Mutating a nanobody against Holliday junction resolvase

The target was Holliday junction resolvase: MKPQSAKAKGRSLQKWVCEKIAEVTGLEWGKDKPIESRPSGQSGTDVRLEDQVLKIFPFSVECKFQERWKIPQWIEQAKANKIEGTNWLLICKQSRQPPIVILEAEAFFDILKKAKMGVDG

The starting binder was a nanobody, numbered sequentially along its chain: QVQLVESGGGLVRTGGSLRLSCAASGSISNIAFMKWYRQAPGLQREWIATIYRDAPTAYASSVEGRFTGSRENEETVYLYLNNLEPEDTAVYYCEVTDLAIGKSYWGQGTQVTVSS

Backbone model:
């Protein structure tokens, strides 16, 4: 298997995340769309979300596709890039492994309190 | 299976108004949002609105300020079309995605024709 560049891996993860956000929000992703991946080298969160998206998906997303993980450093970056009023999400991936999400434990339980957790109606 | 039925289309003059409705029926247990699209002759289908259960409706810029979405109940949404122009002539479709299985369901569409 031929290795991808670090930039190509980062872009592929950002694309996957944008697709997932579009799926759960019912909004479009792409260039000049409400959900957009940021080119490498631009400041801000890795996924740009318009206000209409943030009203229903109030998260600031950082994406890291690396084989060696630097979790504390990545959390500080996610916090530094976080948009006021949102919770940060750190999406991490290694080759041939599923992406995982890291978030504050309080945010996770707040999400569960707002959701119907498998309660049969 | 899920079935969607649009209604409310018709012929209207420029500046007129219409109310479209979309009713979902069948074995879908949780509809988080319902979407409206339109397709004019010879053009690609265009997203125009997403109507949520508990959030403000999202609109495409081409219709913002003129169209208003609302949700009557879990299975039924309306799209109010105001200040219609000939460019709004299209077949209007509603769509719902069952997020549990990743499957999209579409209605057959309702024709809106705006005359000058």
């Amino acid at each position: 298997m031929k290795p991808q560049s670090a930039k190509a891996k980062g872009r592929s993860l950002q694309k996957w995340v944008c697709e997932k956000i579009a799926e759960v929000t019912g909004l479009e992703w792409g260039k000049d769309k409400p959900i957009e991946s940021r080119p490498s080298g631009q400041s801000g969160t890795d996924v740009r979300l318009e206000d209409q998206v943030l009203k229903i998906f109030p998260f600031s997303v950082e994406c890291k596709f690396q084989e060696r993980w630097k979790i504390p450093q990545w959390i500080e970056q996610a916090k530094a890039n976080k948009i006021e009023g949102t919770n940060w999400l750190l999406i991490c991936k290694q080759s041939r492994q599923p992406p995982i999400v890291i978030l504050e434990a309080e945010a996770f339980f707040d999400i569960l309190k707002k959701a119907k957790m498998g309660v049969d109606g | 299976q899920v079935q969607l039925v649009e209604s409310g289309g018709g012929l209207v003059r420029t500046g007129g108004s219409l109310r479209l409705s979309c009713a979902a029926s069948g074995s879908i247990s949780n509809i988080a949002f319902m979407k409206w699209y339109r397709q004019a002759p010879g053009l690609q289908r265009e997203w125009i609105a997403t109507i949520y259960r508990d959030a403000p409706t999202a609109y495409a810029s081409s219709v913002e300020g003129r169209f208003t979405g609302s949700r009557e109940n879990e299975e039924t949404v309306y799209l109010y079309l105001n200040n219609l122009e000939p460019e709004d002539t299209a077949v209007y479709y509603c769509e719902v995605t069952d997020l549990a299985i990743g499957k999209s369901y579409w209605g057959q569409g309702t024709q809106v024709t705006v005359s000058s």

Every structure and binding effect described here was computed rather than measured.

The first variant, bearing p.Tyr52Thr in CDR2, was predicted to engage the target far less tightly than the starting design, which remained the reference. Tyr52 had hydrogen-bonded to the backbone of target Thr25 and rested against target Ile56. The variant could not be placed reliably. Threonine also has a hydroxyl, but probably lacked the reach.

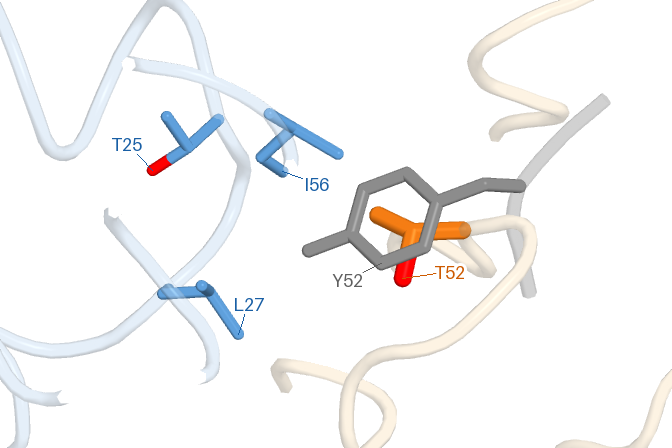
The p.Tyr52Thr site, with the old side chain gray, the new one orange, and target Thr25, Leu27 and Ile56 blue. Dashes in these pictures mark polar contacts in a single prediction; the text follows the consensus of the predictions, so the two can differ.

Predicted binding by the CDR2 variant p.Ala55Arg trailed that of the reference. Ala55 had only grazed target Ile56, and with arginine no dependable complex emerged. A long, charged side chain may have suited that hydrophobic neighbor poorly.

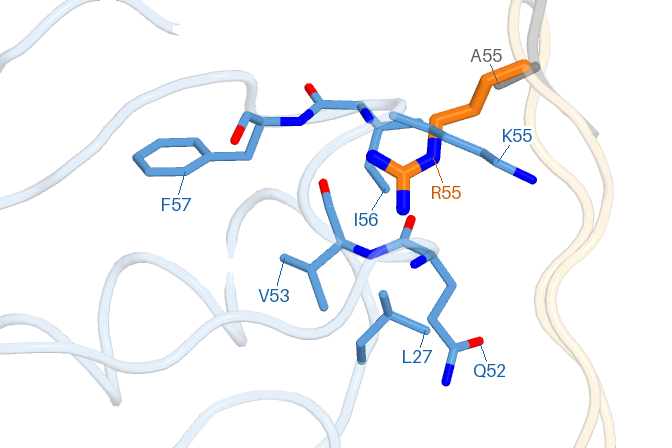
The p.Ala55Arg variant overlaid on the reference pose, near target Gln52, Lys55 and Ile56.

With p.Ala58Val in CDR2, modelled binding appeared enhanced. Alanine had scarcely reached target Leu27 and Gln52, whereas valine packed against both, suggesting that its extra methyl groups filled a gap. Elsewhere, binder Trp47 gained contact with target Pro34, while binder Leu99 loosened from target Glu23. This variant became the reference.

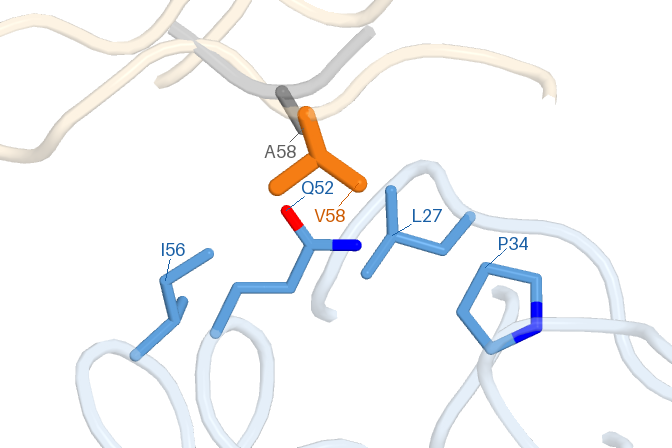
The p.Ala58Val site with target Leu27, Pro34, Gln52 and Ile56.

Following p.Thr50Ile/p.Leu99Val, in CDR2 and CDR3, the nanobody was expected to bind more weakly. Thr50 had hydrogen-bonded to the backbone of target Gly26, while Leu99 had only brushed target Glu23 and Val24. The new binding geometry was uncertain. Isoleucine's lack of a hydroxyl was a plausible cause, but the two mutations could not be separated.

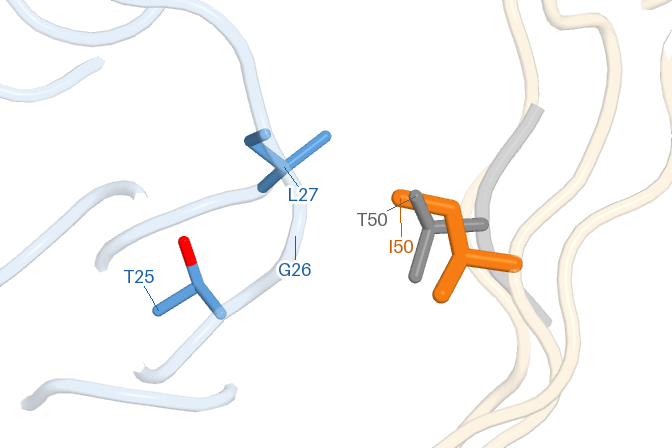
The p.Thr50Ile site with target Thr25, Gly26 and Leu27.

Checked in silico, p.Tyr52Gly looked like a severe downgrade. Glycine removed the side chain that had linked target Thr25 and Ile56, and no convincing binding mode was found. It may also have made CDR2 more flexible.

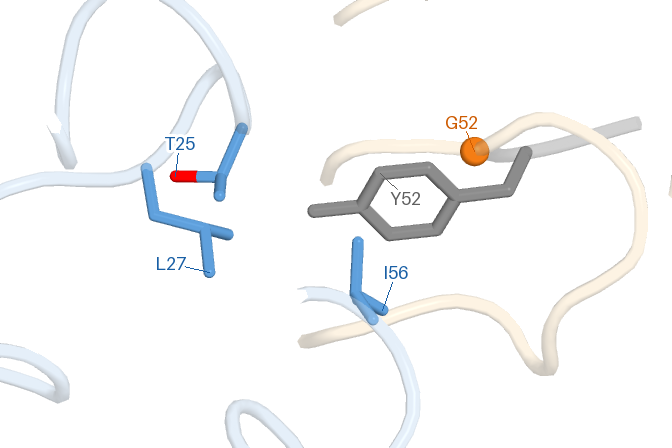
The p.Tyr52Gly variant overlaid on the reference pose, near target Thr25, Leu27 and Ile56.

For p.Ala55Met, computed affinity declined from that of the reference. Methionine lay against target Ile56, which alanine had hardly reached, so the contacts did not explain the loss. Added hydrophobic contact was no guarantee of improvement.

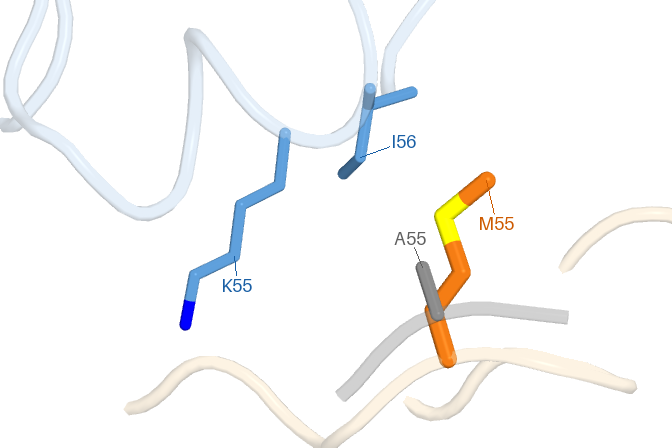
The p.Ala55Met site with target Lys55 and Ile56.

The binder bearing p.Tyr52Pro/p.Leu99Gln was predicted to hold the target much less tightly than the reference did. Its placement was unresolved. Proline could not reproduce tyrosine's hydrogen bond to target Thr25, and glutamine put a polar group where leucine had made only glancing contact. The earlier Tyr52 variants pointed to proline as the likelier cause.

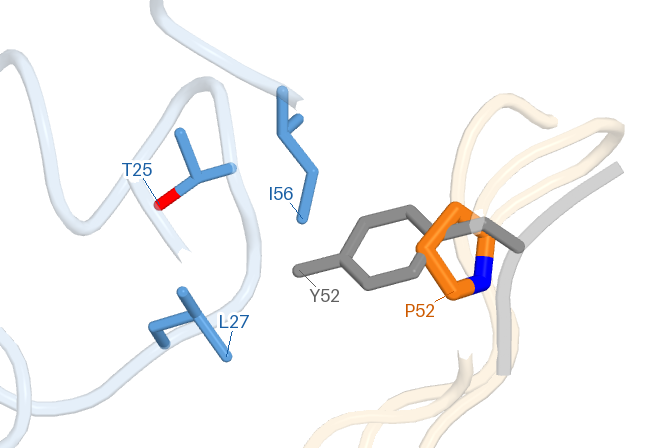
The p.Tyr52Pro site overlaid on the reference pose, near target Thr25, Leu27 and Ile56.

Modelled binding by the CDR3 variant p.Gly102Lys surpassed that of the reference. Gly102 had made no lasting contact, and the new lysine lay near target Lys20. Because like charges repel, that proximity did not account for the gain. The mutation joined p.Ala58Val in the reference.

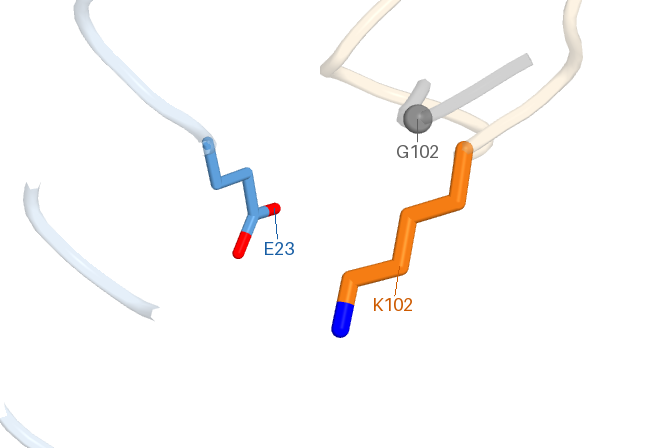
The p.Gly102Lys site with target Glu23.

In the presence of p.Tyr52Phe, predicted binding appeared greatly diminished. Tyr52 had packed against target Thr25 and Ile56 while hydrogen-bonding to the backbone of the former. Phenylalanine kept the ring and lacked only the hydroxyl, yet gave no reliable complex. This was the clearest sign that the hydrogen bond mattered.

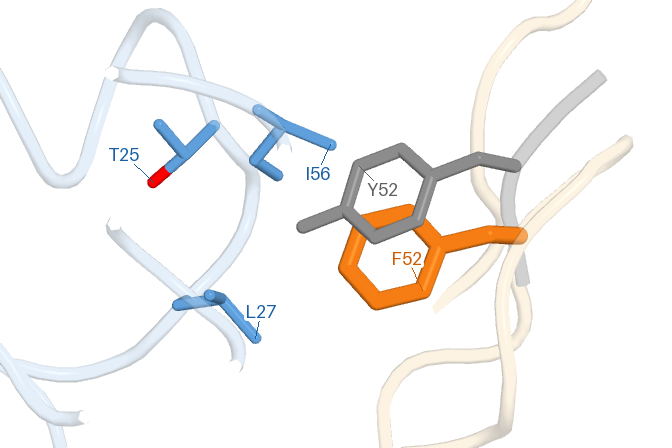
The p.Tyr52Phe site with target Thr25, Leu27 and Ile56.

Following p.Ser29Gln in CDR1, the nanobody was expected to bind about as strongly as before. Neither polar side chain touched the target consistently, which probably explained the indifference. The reference kept Ser29.

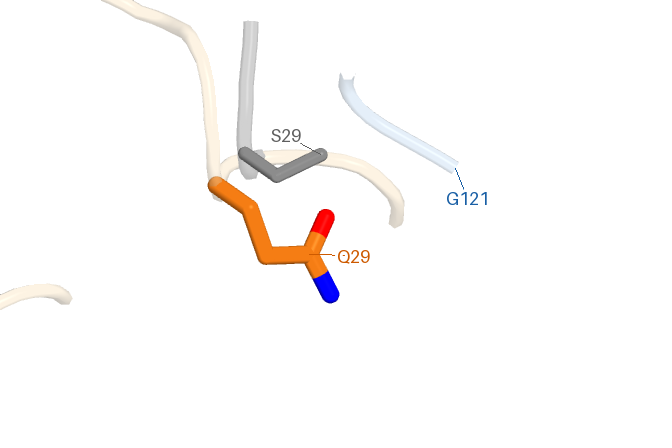
The p.Ser29Gln site with target Gly121.

In silico, p.Val58Leu looked like a major step backward. Leucine kept valine's contacts with target Leu27 and Gln52 and added Ile56. Binder Ala55 also met target Ile56, and binder Lys35 gained a hydrogen bond to the backbone of target Gly26. However, binder Thr50 lost its own bond to that backbone, and binder Trp47 lost target Glu28 and Pro34. The longer side chain apparently shifted the interface at its neighbors' expense.

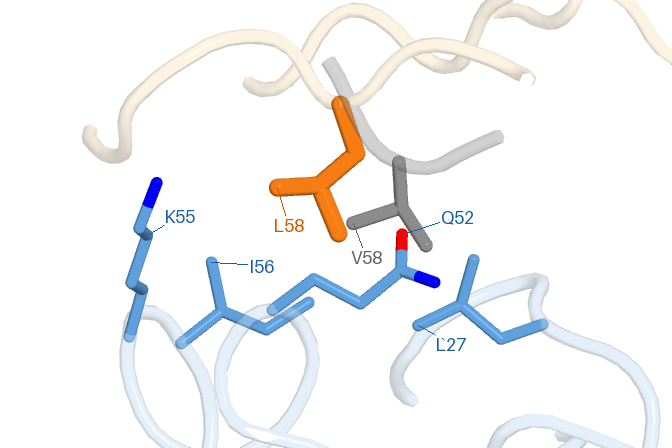
The p.Val58Leu site with target Leu27, Gln52, Lys55 and Ile56.

For p.Val58Glu, computed affinity fell far below that of the reference. Valine had nestled against target Leu27 and Gln52, whereas this variant could not be positioned with confidence. Burying a carboxylate beside a leucine would probably have been costly.

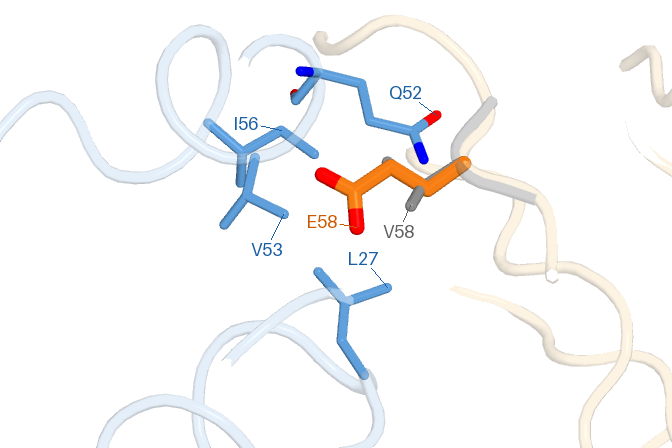
The p.Val58Glu variant overlaid on the reference pose, near target Leu27, Gln52, Val53 and Ile56.

The binder bearing p.Thr50Leu was predicted to engage the target far less tightly than the reference did. No trustworthy arrangement emerged. Like isoleucine before it, leucine added bulk and could not supply threonine's hydrogen bond to target Gly26, suggesting that this position needed a small, polar side chain.

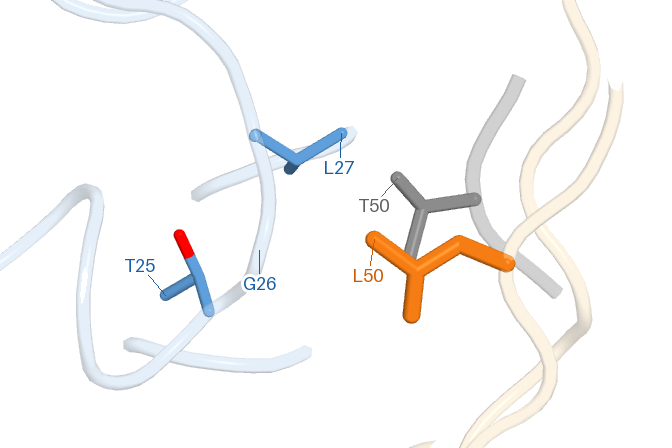
The p.Thr50Leu site with target Thr25, Gly26 and Leu27.

Predicted binding by the p.Phe33Tyr/p.Val58Leu variant lagged far behind that of the reference. In CDR1, Tyr33 kept phenylalanine's packing against target Val24, Thr25 and Gly26 and added a hydrogen bond to the backbone of target Glu23. Leu58 still touched target Leu27 and Gln52, and binder Lys35 and Ala55 gained the same contacts as with p.Val58Leu alone. Binder Trp47, however, lost target Leu27, Glu28 and Pro34. Its disruption in both variants implicated leucine, leaving the effect of Tyr33 unknown.

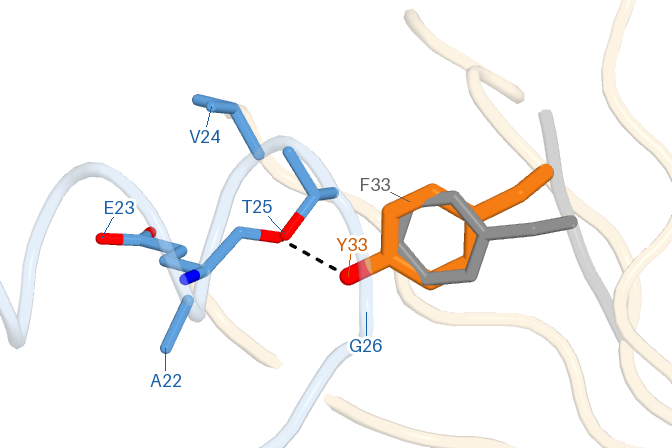
The p.Phe33Tyr site with target Glu23, Val24, Thr25 and Gly26.

With p.Lys35Arg/p.Ala55Leu, modelled binding appeared enhanced. In CDR1, Arg35 lay against target Gly26 as lysine had. Leu55 packed against target Ile56, which alanine had only skimmed, and binder Val58 now reached it too. Binder Phe33 lost target Val24, and binder Lys102 was no longer near target Lys20. A snugger hydrophobic cluster or reduced repulsion may have helped, but neither mutation could be credited alone, particularly as Met55 had reached the same isoleucine and fared worse. Both entered the reference.

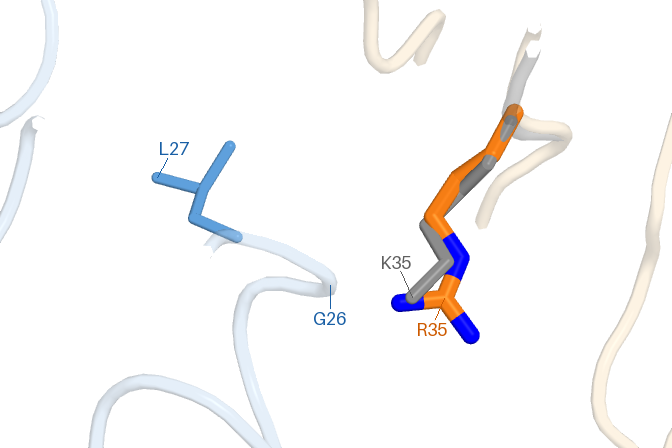
The p.Lys35Arg site with target Gly26 and Leu27.

Following p.Leu99Phe in CDR3, the nanobody was expected to bind more weakly. Both side chains rested against target Glu23, so the ring found no new partner and the contacts left the decline unexplained. Leu99 was retained.

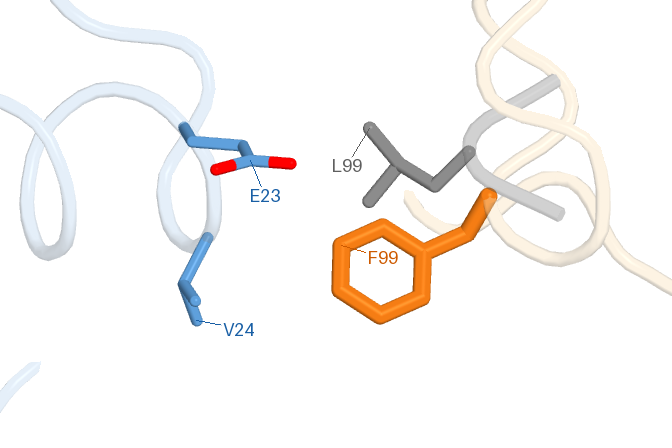
The p.Leu99Phe site with target Glu23 and Val24.

The best design overall carried p.Lys35Arg/p.Ala55Leu/p.Ala58Val/p.Gly102Lys. Its interface was modelled with confidence, and its predicted binding far exceeded that of the starting nanobody.

Its sequence was: QVQLVESGGGLVRTGGSLRLSCAASGSISNIAFMRWYRQAPGLQREWIATIYRDLPTVYASSVEGRFTGSRENEETVYLYLNNLEPEDTAVYYCEVTDLAIKKSYWGQGTQVTVSS

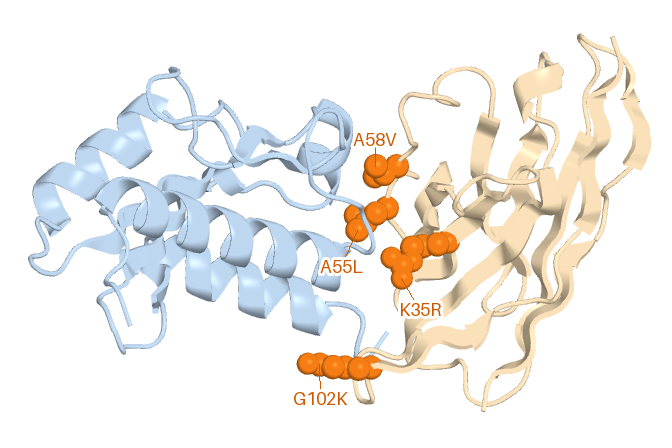
The final complex, with the target pale blue, the binder pale orange and the mutated side chains as orange spheres.

Taken together, the predictions favored a binder that hydrogen-bonded to the backbone of the target's Thr25 and Gly26 and covered the nearby hydrophobic Leu27 and Ile56. The bonds called for tyrosine at binder position 52, apparently for both its reach and its hydroxyl, and a small threonine at 50. Packing called for a compact valine at 58, supported by aromatic Phe33 and framework Trp47. In the final model, binder Pro56 also touched target Lys55, and the backbone of binder Tyr59 hydrogen-bonded to target Gln52. Binder Arg35 and Leu55 were favored as a pair, and Lys102 for reasons that remained unclear.

The predictions disfavored every tested replacement of binder Tyr52 or Thr50, leucine or glutamate at 58, arginine or methionine at 55, and phenylalanine at 99. New contacts were a poor trade when they came at the cost of the existing hydrogen bonds or the packing of binder Trp47.